# Fitting a small helical binder to a sigma factor

The surface this binder covers is mostly helical and stretches across two regions of the target's sequence, each mixing nonpolar patches with charged side chains. The target is a bacterial RNA polymerase sigma factor, possibly a single domain of it.

Target sequence: MQDLAVNQIQISRVSAARTGDRTAFDELVGVHLEAGYRVALAILRDPDEARDAVQEAAFKAWRRLGQLRDGRAARPWFLTIVANQCRSVRRGRWWSVVRIPSVDRMSADFETPSAESADLQRGLARLAPEDRLPLFLYFYLDLPLEEVGVVLGLSAAGAKTRVYRAARKLRPGLELD

The binder has 77 residues and lays two helices against this surface.

Starting binder: MDLDDDDGLTEDDREMLKFVSRRLDDIIDRLVEETSNSLDDLYTTMIIGTVKERLKRFFLSGDDDDDDDDDDDDDDD

Predicted structure:
Amino acid sequence: MQDLAVNQIQISRVSAARTGDRTAFDELVGVHLEAGYRVALAILRDPDEARDAVQEAAFKAWRRLGQLRDGRAARPWFLTIVANQCRSVRRGRWWSVVRIPSVDRMSADFETPSAESADLQRGLARLAPEDRLPLFLYFYLDLPLEEVGVVLGLSAAGAKTRVYRAARKLRPGLELD
Amino acid sequence: MDLDDDDGLTEDDREMLKFVSRRLDDIIDRLVEETSNSLDDLYTTMIIGTVKERLKRFFLSGDDDDDDDDDDDDDDD
């Protein structure tokens, strides 16, 4: 399938989805639900909260279809909504006196991660939130730097700087052989 | 706000919420299958494993910007 044909299919899907065509919405946004869940799980570290965040983000995408001019941009646009929803969930945790068990839950896992995996988990837990998201978008979701930039509100070059800085902070925990 | 629209969902909105919910359940079931474990292990098994392998590839191959002409190992930090 050629790039031009894919582009025209995506433009048609935006138009159809705006008129309430649920199949067109699924093909435009629904195909990115898994990427959204993977990002949300990486940020929130709670499967139930991640599911709820993605469902809310998908509903917001449904109501905000007028913001999407070109179906080719649907993935980074949707992931931006997911990331913002995850930040909102984390702010709610910030205000709760009761909690912050997610790091402790990871450390209490006795199901025998390798020493290297345990070192990486600790490195990830120490990263600032502004370093964690670029790293997951690029290395976990395999997004091109342009799309990472869209999600972060940065140029591709700015996204590259953030990604490489985060990667470099994790290098000491890796066995490169 | 929810207070202003506690009944603001259209029928299309409700059907979309159900549709997304079913798609997410299917996705999560498959991801748990891929990790061979429960949702509690999903972060550790899936995310850590993938990030580890891709970071190793990144550092060993030097897939950063070789063409932009920088050093092989920029020491900017």

All structures and outcomes here come from computation, and none has been tested experimentally. Each variant is compared with the parent sequence, the best design so far, and substitutions always refer to the binder.

## The first helix and the target's aromatic patch

What does M16W/I28M/R54V, spanning both helices, do?

Prediction: Computed binding is essentially unchanged, so the parent stays. Trp16 keeps methionine's contacts with target Phe25 and Trp62 and adds Arg22 and Phe59, while Met28 reaches target Pro47. Val54 loses arginine's hydrogen bonds to the target backbone at Phe139 and Tyr140. Gains and losses may cancel.

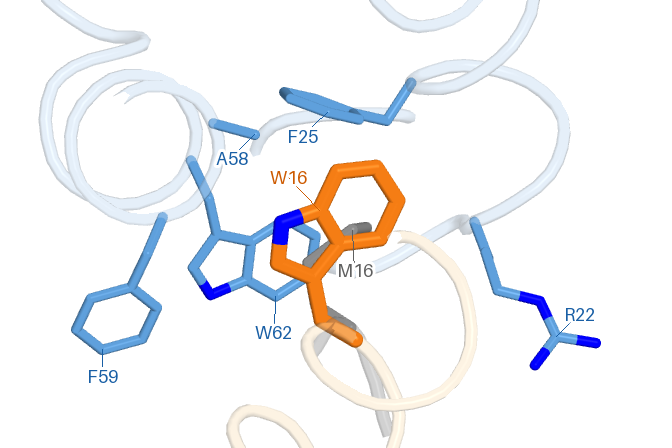
M16W near target Phe25, Phe59 and Trp62, with the old side chain gray, the new one orange and target residues blue. These views use one predicted model apiece and draw its polar contacts as dashes; a bond that most other predictions lack is treated as absent in the text.

How does M16F/F19W/D40E fare?

Prediction: This variant is predicted to bind better and becomes the parent sequence. Phe16 adds target Ala58 and Phe59 to methionine's partners, and neighboring Trp19 touches target Phe25 as well as Asp26. Glu40, in the second helix, only grazes the target. Fuller packing of the aromatic patch is a plausible cause, though no substitution is tested alone.

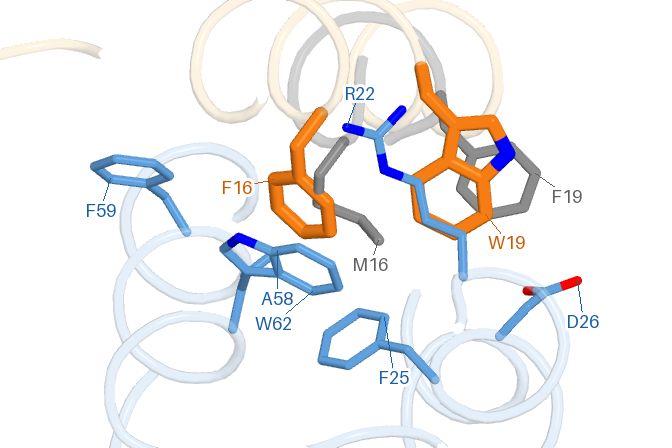
M16F and F19W beside target Phe25, Asp26, Ala58, Phe59 and Trp62.

## The start of the second helix

What follows from L42V/Y43A/D67F?

Prediction: The combination is computed to be unfavorable. Val42 loses leucine's contact with target Leu41, and Ala43 no longer reaches target Ala42 and Arg45 as tyrosine does. In the tail, Phe67 gains packing against target Thr161, Tyr164 and Arg168, apparently too little to offset the shorter side chains.

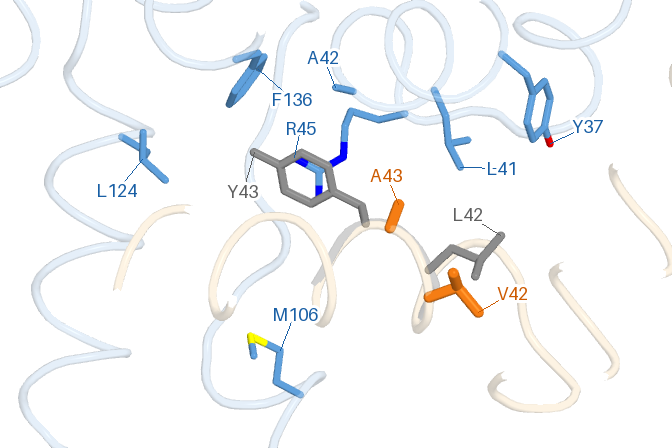
Y43A and L42V near target Leu41, Ala42 and Arg45.

And L39R/Y43M/F58W, all in the second helix?

Prediction: It is predicted to bind worse. Arg39 still touches target Pro47 and adds a salt bridge to Asp48, and Trp58 keeps phenylalanine's partners. Met43, however, merely brushes target Leu41 and Arg45, suggesting that tyrosine's broad ring suits this spot.

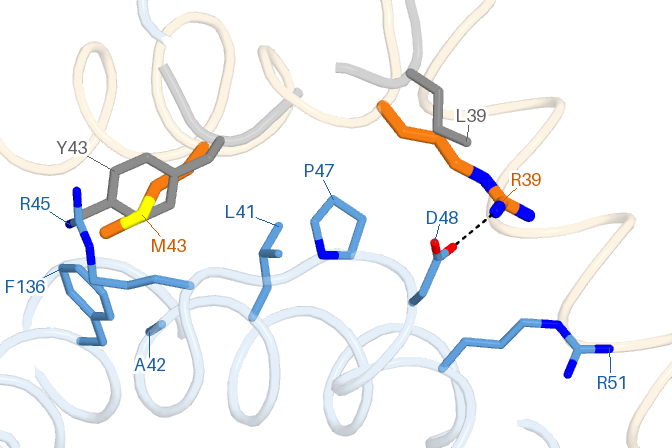
Y43M and L39R near target Leu41, Arg45, Pro47 and Asp48.

## The first helix and the acidic tail

Does D13E/T44S/D67F change anything?

Prediction: Predicted binding stays about level, and the parent is kept. Early in the first helix, Glu13 trades aspartate's salt bridge with target Arg63 for packing on Trp62. Ser44, like threonine, barely meets target Gln121. Phe67 again finds target Tyr164, without net benefit.

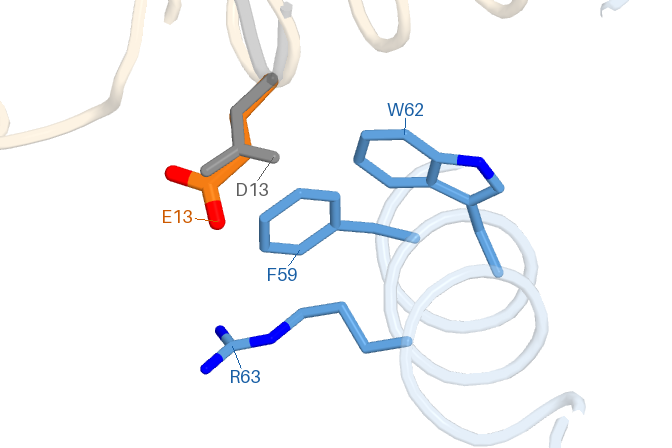
D13E beside target Phe59, Trp62 and Arg63.

What about F16L/L31R/D67E?

Prediction: This is computed to be strongly unfavorable. Leu16 loses phenylalanine's contact with target Ala58, and Glu67 has no steady partner. Late in the first helix, Arg31 abandons leucine's packing on target Tyr37. It pairs with target Glu34, but binder Arg30 loses that same bridge, and the new charge lies near target Arg38. Lost packing and repulsion probably add up.

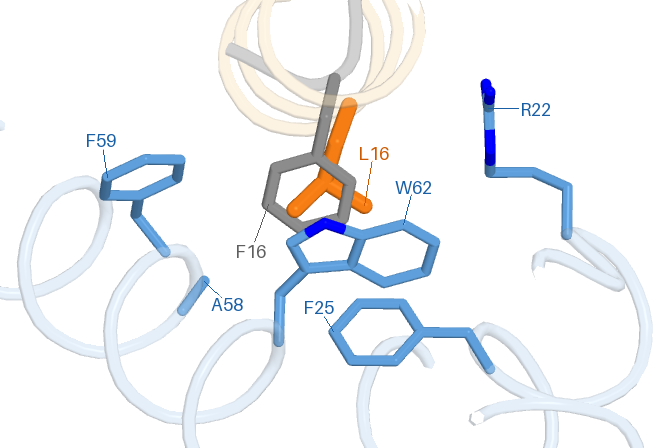
F16L among target Phe25, Ala58, Phe59 and Trp62.

Where does S21D/L39V/D67F leave us?

Prediction: The computed effect is roughly neutral, so nothing is carried forward. Midway along the first helix, Asp21 turns serine's side-chain hydrogen bond with target Arg51 into a salt bridge. Val39 touches target Pro47 as leucine does, and Phe67 meets target Arg168. An extra charge pair need not help, perhaps because it costs interactions with water.

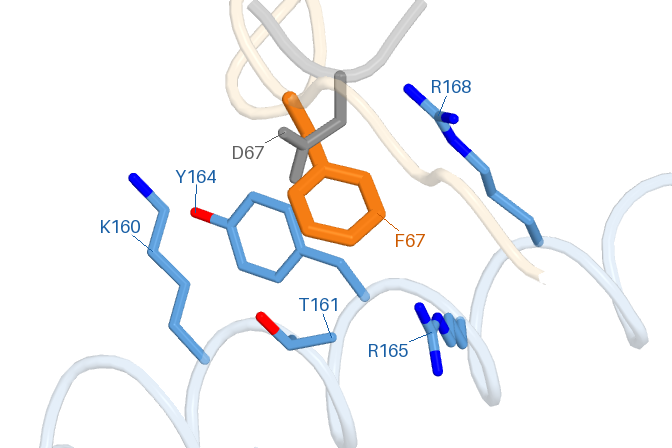
D67F near target Tyr164 and Arg168.

## Nonpolar faces on both helices

What happens with I27V/E40Q/L55A?

Prediction: Worse binding is predicted. Val27, in the first helix, loses isoleucine's contact with target Leu33, and Gln40 loses a marginal touch on target Asp109. In the second helix, Ala55 keeps target Phe139 and Leu174 but cannot reach Ala167 and Leu170 as leucine does, probably leaving this pocket underfilled.

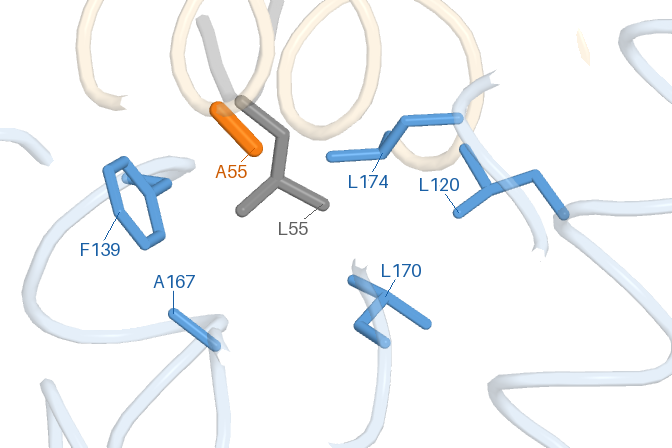
L55A among target Phe139, Ala167, Leu170 and Leu174.

How does R23K/F59Q/D67G compare?

Prediction: The variant is computed to be unfavorable. Lys23 preserves arginine's salt bridge to target Asp26, and Gly67, like aspartate, makes no steady contact. The likelier cause lies late in the second helix, where Gln59 gives up the ring's packing on target Ala167, Arg171, Leu174 and Leu176.

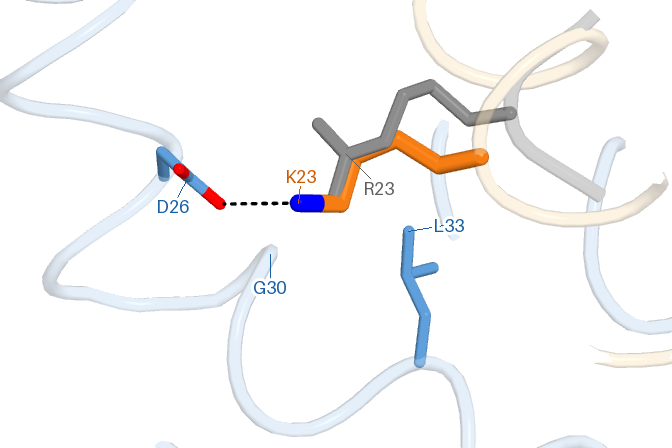
R23K beside target Asp26, Gly30 and Leu33.

What should we expect from D13R/I27V/L31Q, all in the first helix?

Prediction: It is predicted to bind far worse. Arg13 forfeits the salt bridge to target Arg63, and Val27 again loses target Leu33. Gln31 still touches target Tyr37 and hydrogen-bonds to Glu34. Both polar replacements of binder Leu31 accompany large setbacks, hinting that nonpolar character matters there.

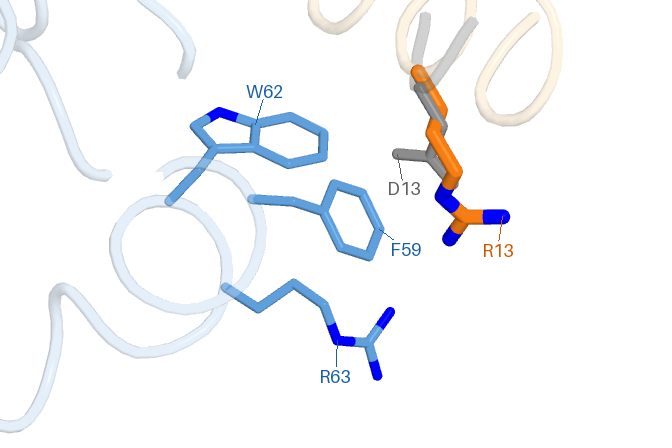
D13R near target Phe59, Trp62 and Arg63.

And F16K/L42M/F59Q?

Prediction: This too is predicted to bind worse. Met42 retains the contact with target Leu41, but Lys16 loses target Ala58 and Phe59. The binder's Gln59 only skims target Tyr164, and nearby binder Lys56 loses its salt bridge to target Glu116. Polar side chains seem poor replacements for these rings.

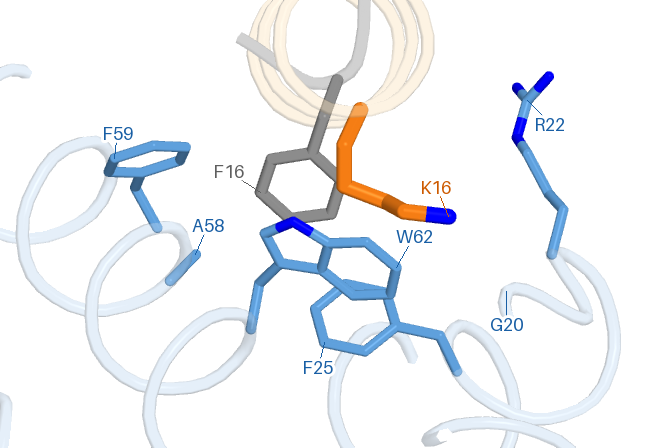
F16K near target Phe25, Ala58, Phe59 and Trp62.

## The loops and the edge at target Pro47

What comes of D4I/N37L/L39V?

Prediction: The set is computed to be favorable and becomes the new parent sequence. Positions 4 and 37 lie in binder loops and have no steady target contact before or after. Val39 keeps leucine's contact with target Pro47 and has already appeared in a neutral variant. The contacts do not explain this gain.

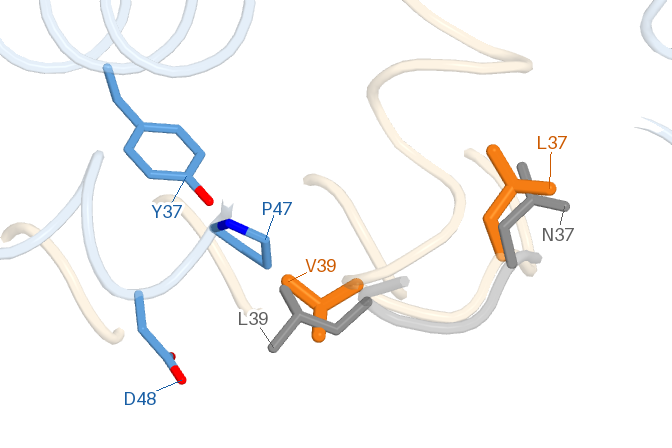
L39V and N37L near target Tyr37, Pro47 and Asp48.

## Charges and their nonpolar neighbors

How does R54E/F58E/L60K, late in the second helix, fare?

Prediction: Far worse binding is predicted. Glu54 loses arginine's hydrogen bonds to the target backbone. Glu58 exchanges ring packing on target Phe139, Tyr164 and Ala167 for a hydrogen bond to Tyr164, and Lys60 loses leucine's contact with target Leu176. Charges appear ill suited to replacing this packing.

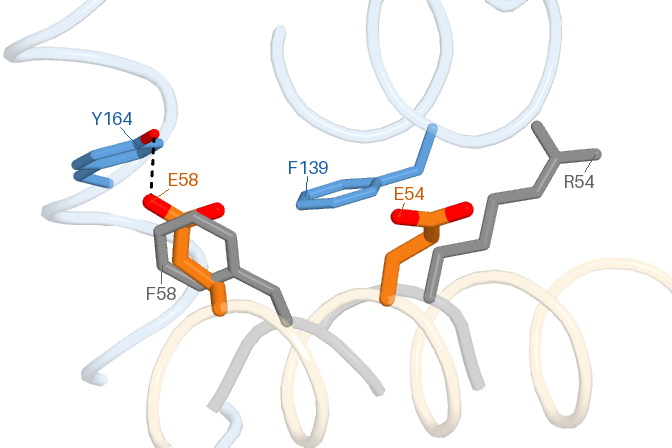
F58E and R54E near target Phe139 and Tyr164, with the old binder laid onto the new pose.

What does R23K/D25F/I48T do?

Prediction: It is computed to be highly unfavorable, and the binder shifts position. Lys23 keeps target Asp26 but loses arginine's hydrogen bond to the Gly30 backbone. Phe25 on the binder cannot replace aspartate's salt bridge to target Arg51, which also loses its hydrogen bonds with binder Ser21. Thr48 gives up isoleucine's packing on target Ser117 and Gln121. Both helices seem to loosen.

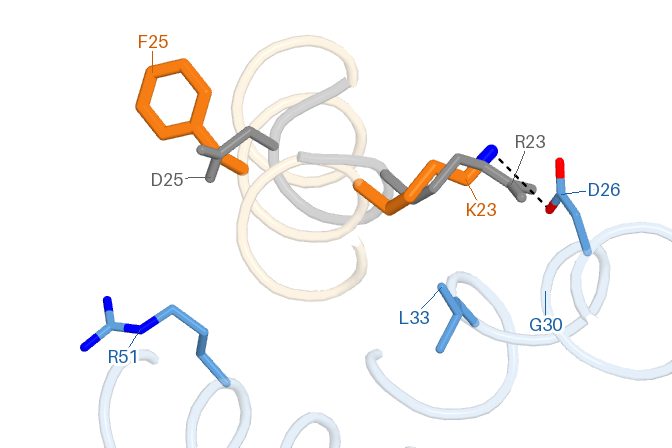
R23K and D25F near target Asp26, Gly30 and Arg51.

What about D12R/K52A/K56R?

Prediction: The variant is predicted to bind worse. In the first helix, Arg12 gains a hydrogen bond to the backbone of target Thr19. In the second, Ala52 loses lysine's contacts with target Glu116 and Ser117, while Arg56 loses the Glu116 salt bridge and the hold on target Glu175 and Leu176. Keeping a positive charge evidently does not preserve lysine's geometry.

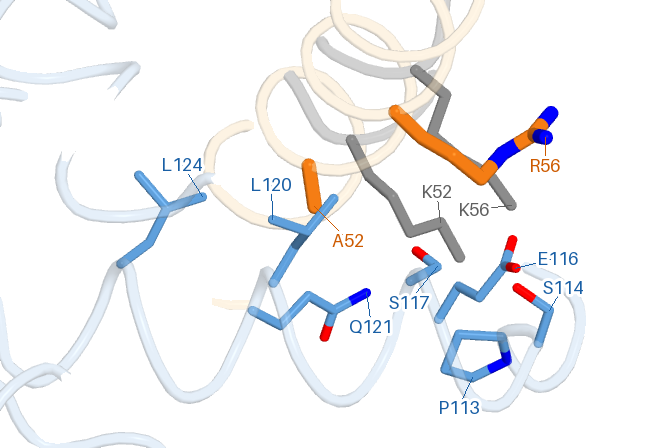
K52A and K56R near target Glu116, Ser117 and Leu120.

## Around the target's C-terminal region

Where does L17A/L55Q/K56N lead?

Prediction: It is predicted to bind much worse, in a shifted pose. In the first helix, Ala17 loses leucine's packing on target Phe59 and scarcely touches Gln55. The binder's Gln55 leaves the pocket around target Leu170, and Asn56 keeps none of lysine's contacts. The losses on both helices probably compound.

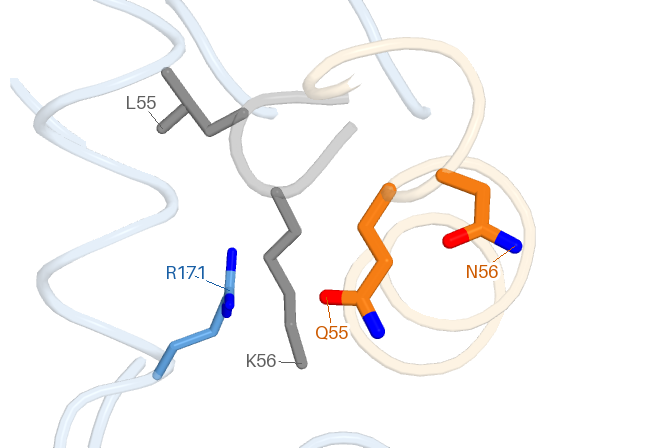
L55Q and K56N near target Arg171, with the old binder laid onto the new pose.

Does L3M/F59E/D71Q matter?

Prediction: Its computed effect is unfavorable. Loop positions 3 and 71 have no steady target contact either way. Glu59 loses all the ring's packing and forms no lasting salt bridge, despite nearby target Arg168 and Arg171. As with glutamine, the missing ring is the likely cause.

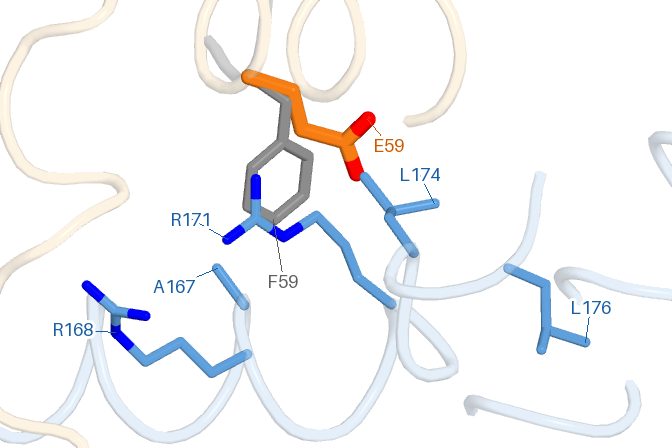
F59E near target Ala167, Arg168, Arg171, Leu174 and Leu176.

What results from W19R/R54K/F58M?

Prediction: The outcome is worse predicted binding. Arg19 bridges to target Asp26 but loses tryptophan's packing on Arg22 and Phe25. Lys54 bridges to target Asp142 but drops the Tyr140 backbone hydrogen bond, and Met58 loses target Ala167. The new charge pairs apparently fail to repay these losses.

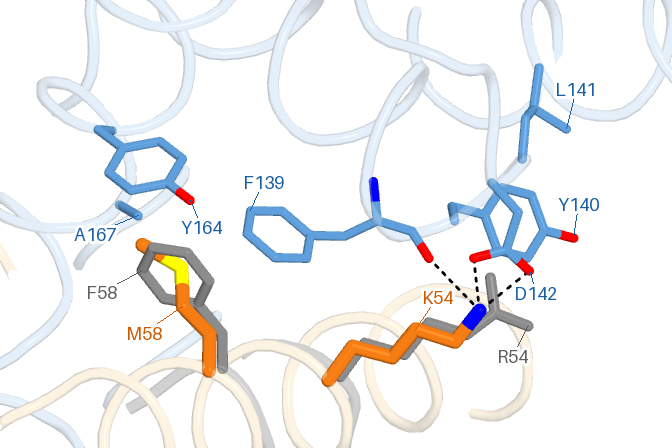
R54K and F58M near target Phe139, Tyr140, Asp142 and Ala167.

## What this target wants

The best design carries M16F/F19W/D40E and D4I/N37L/L39V. It is predicted to bind far better than the starting binder, with a confidently modelled interface.

Final binder: MDLIDDDGLTEDDREFLKWVSRRLDDIIDRLVEETSLSVEDLYTTMIIGTVKERLKRFFLSGDDDDDDDDDDDDDDD

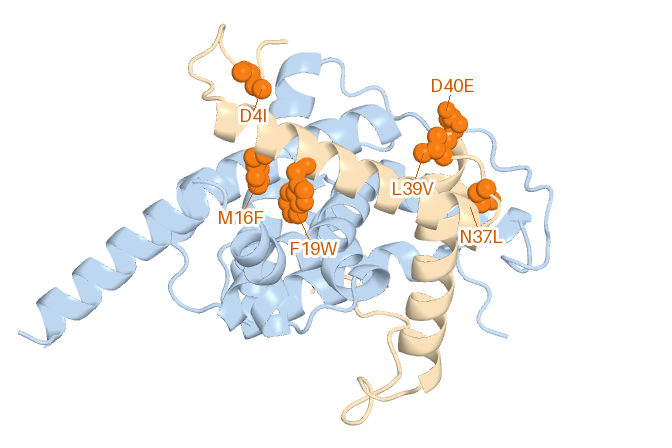
The final complex, with the target pale blue, the binder pale orange and side chains that differ from the start as orange spheres.

Because substitutions come in groups, preferences at individual positions remain inferences. On the binder's first helix, the predictions favor aromatic Phe16 and Trp19 against the patch around target Phe25, with nonpolar Leu17, Ile27 and Leu31 extending the packing. They favor keeping binder Asp13, Arg23 and Asp25 opposite target Arg63, Asp26 and Arg51, although a variant with Glu13 holds level.

On the second helix, they favor binder Tyr43 over target Leu41 and Ala42, Ile48 against target Ser117 and Gln121, and binder Leu55, Phe58 and Phe59 filling the surface from target Phe139 to Leu176. Binder Lys52 and Lys56 suit the area around target Glu116, and binder Arg54 offers hydrogen bonds to the target backbone.

The predictions argue against shrinking the packed side chains or making them polar, especially at binder positions 31, 55, 58 and 59. They also discourage reversing the charge at binder position 13 and trading established packing for a new salt bridge.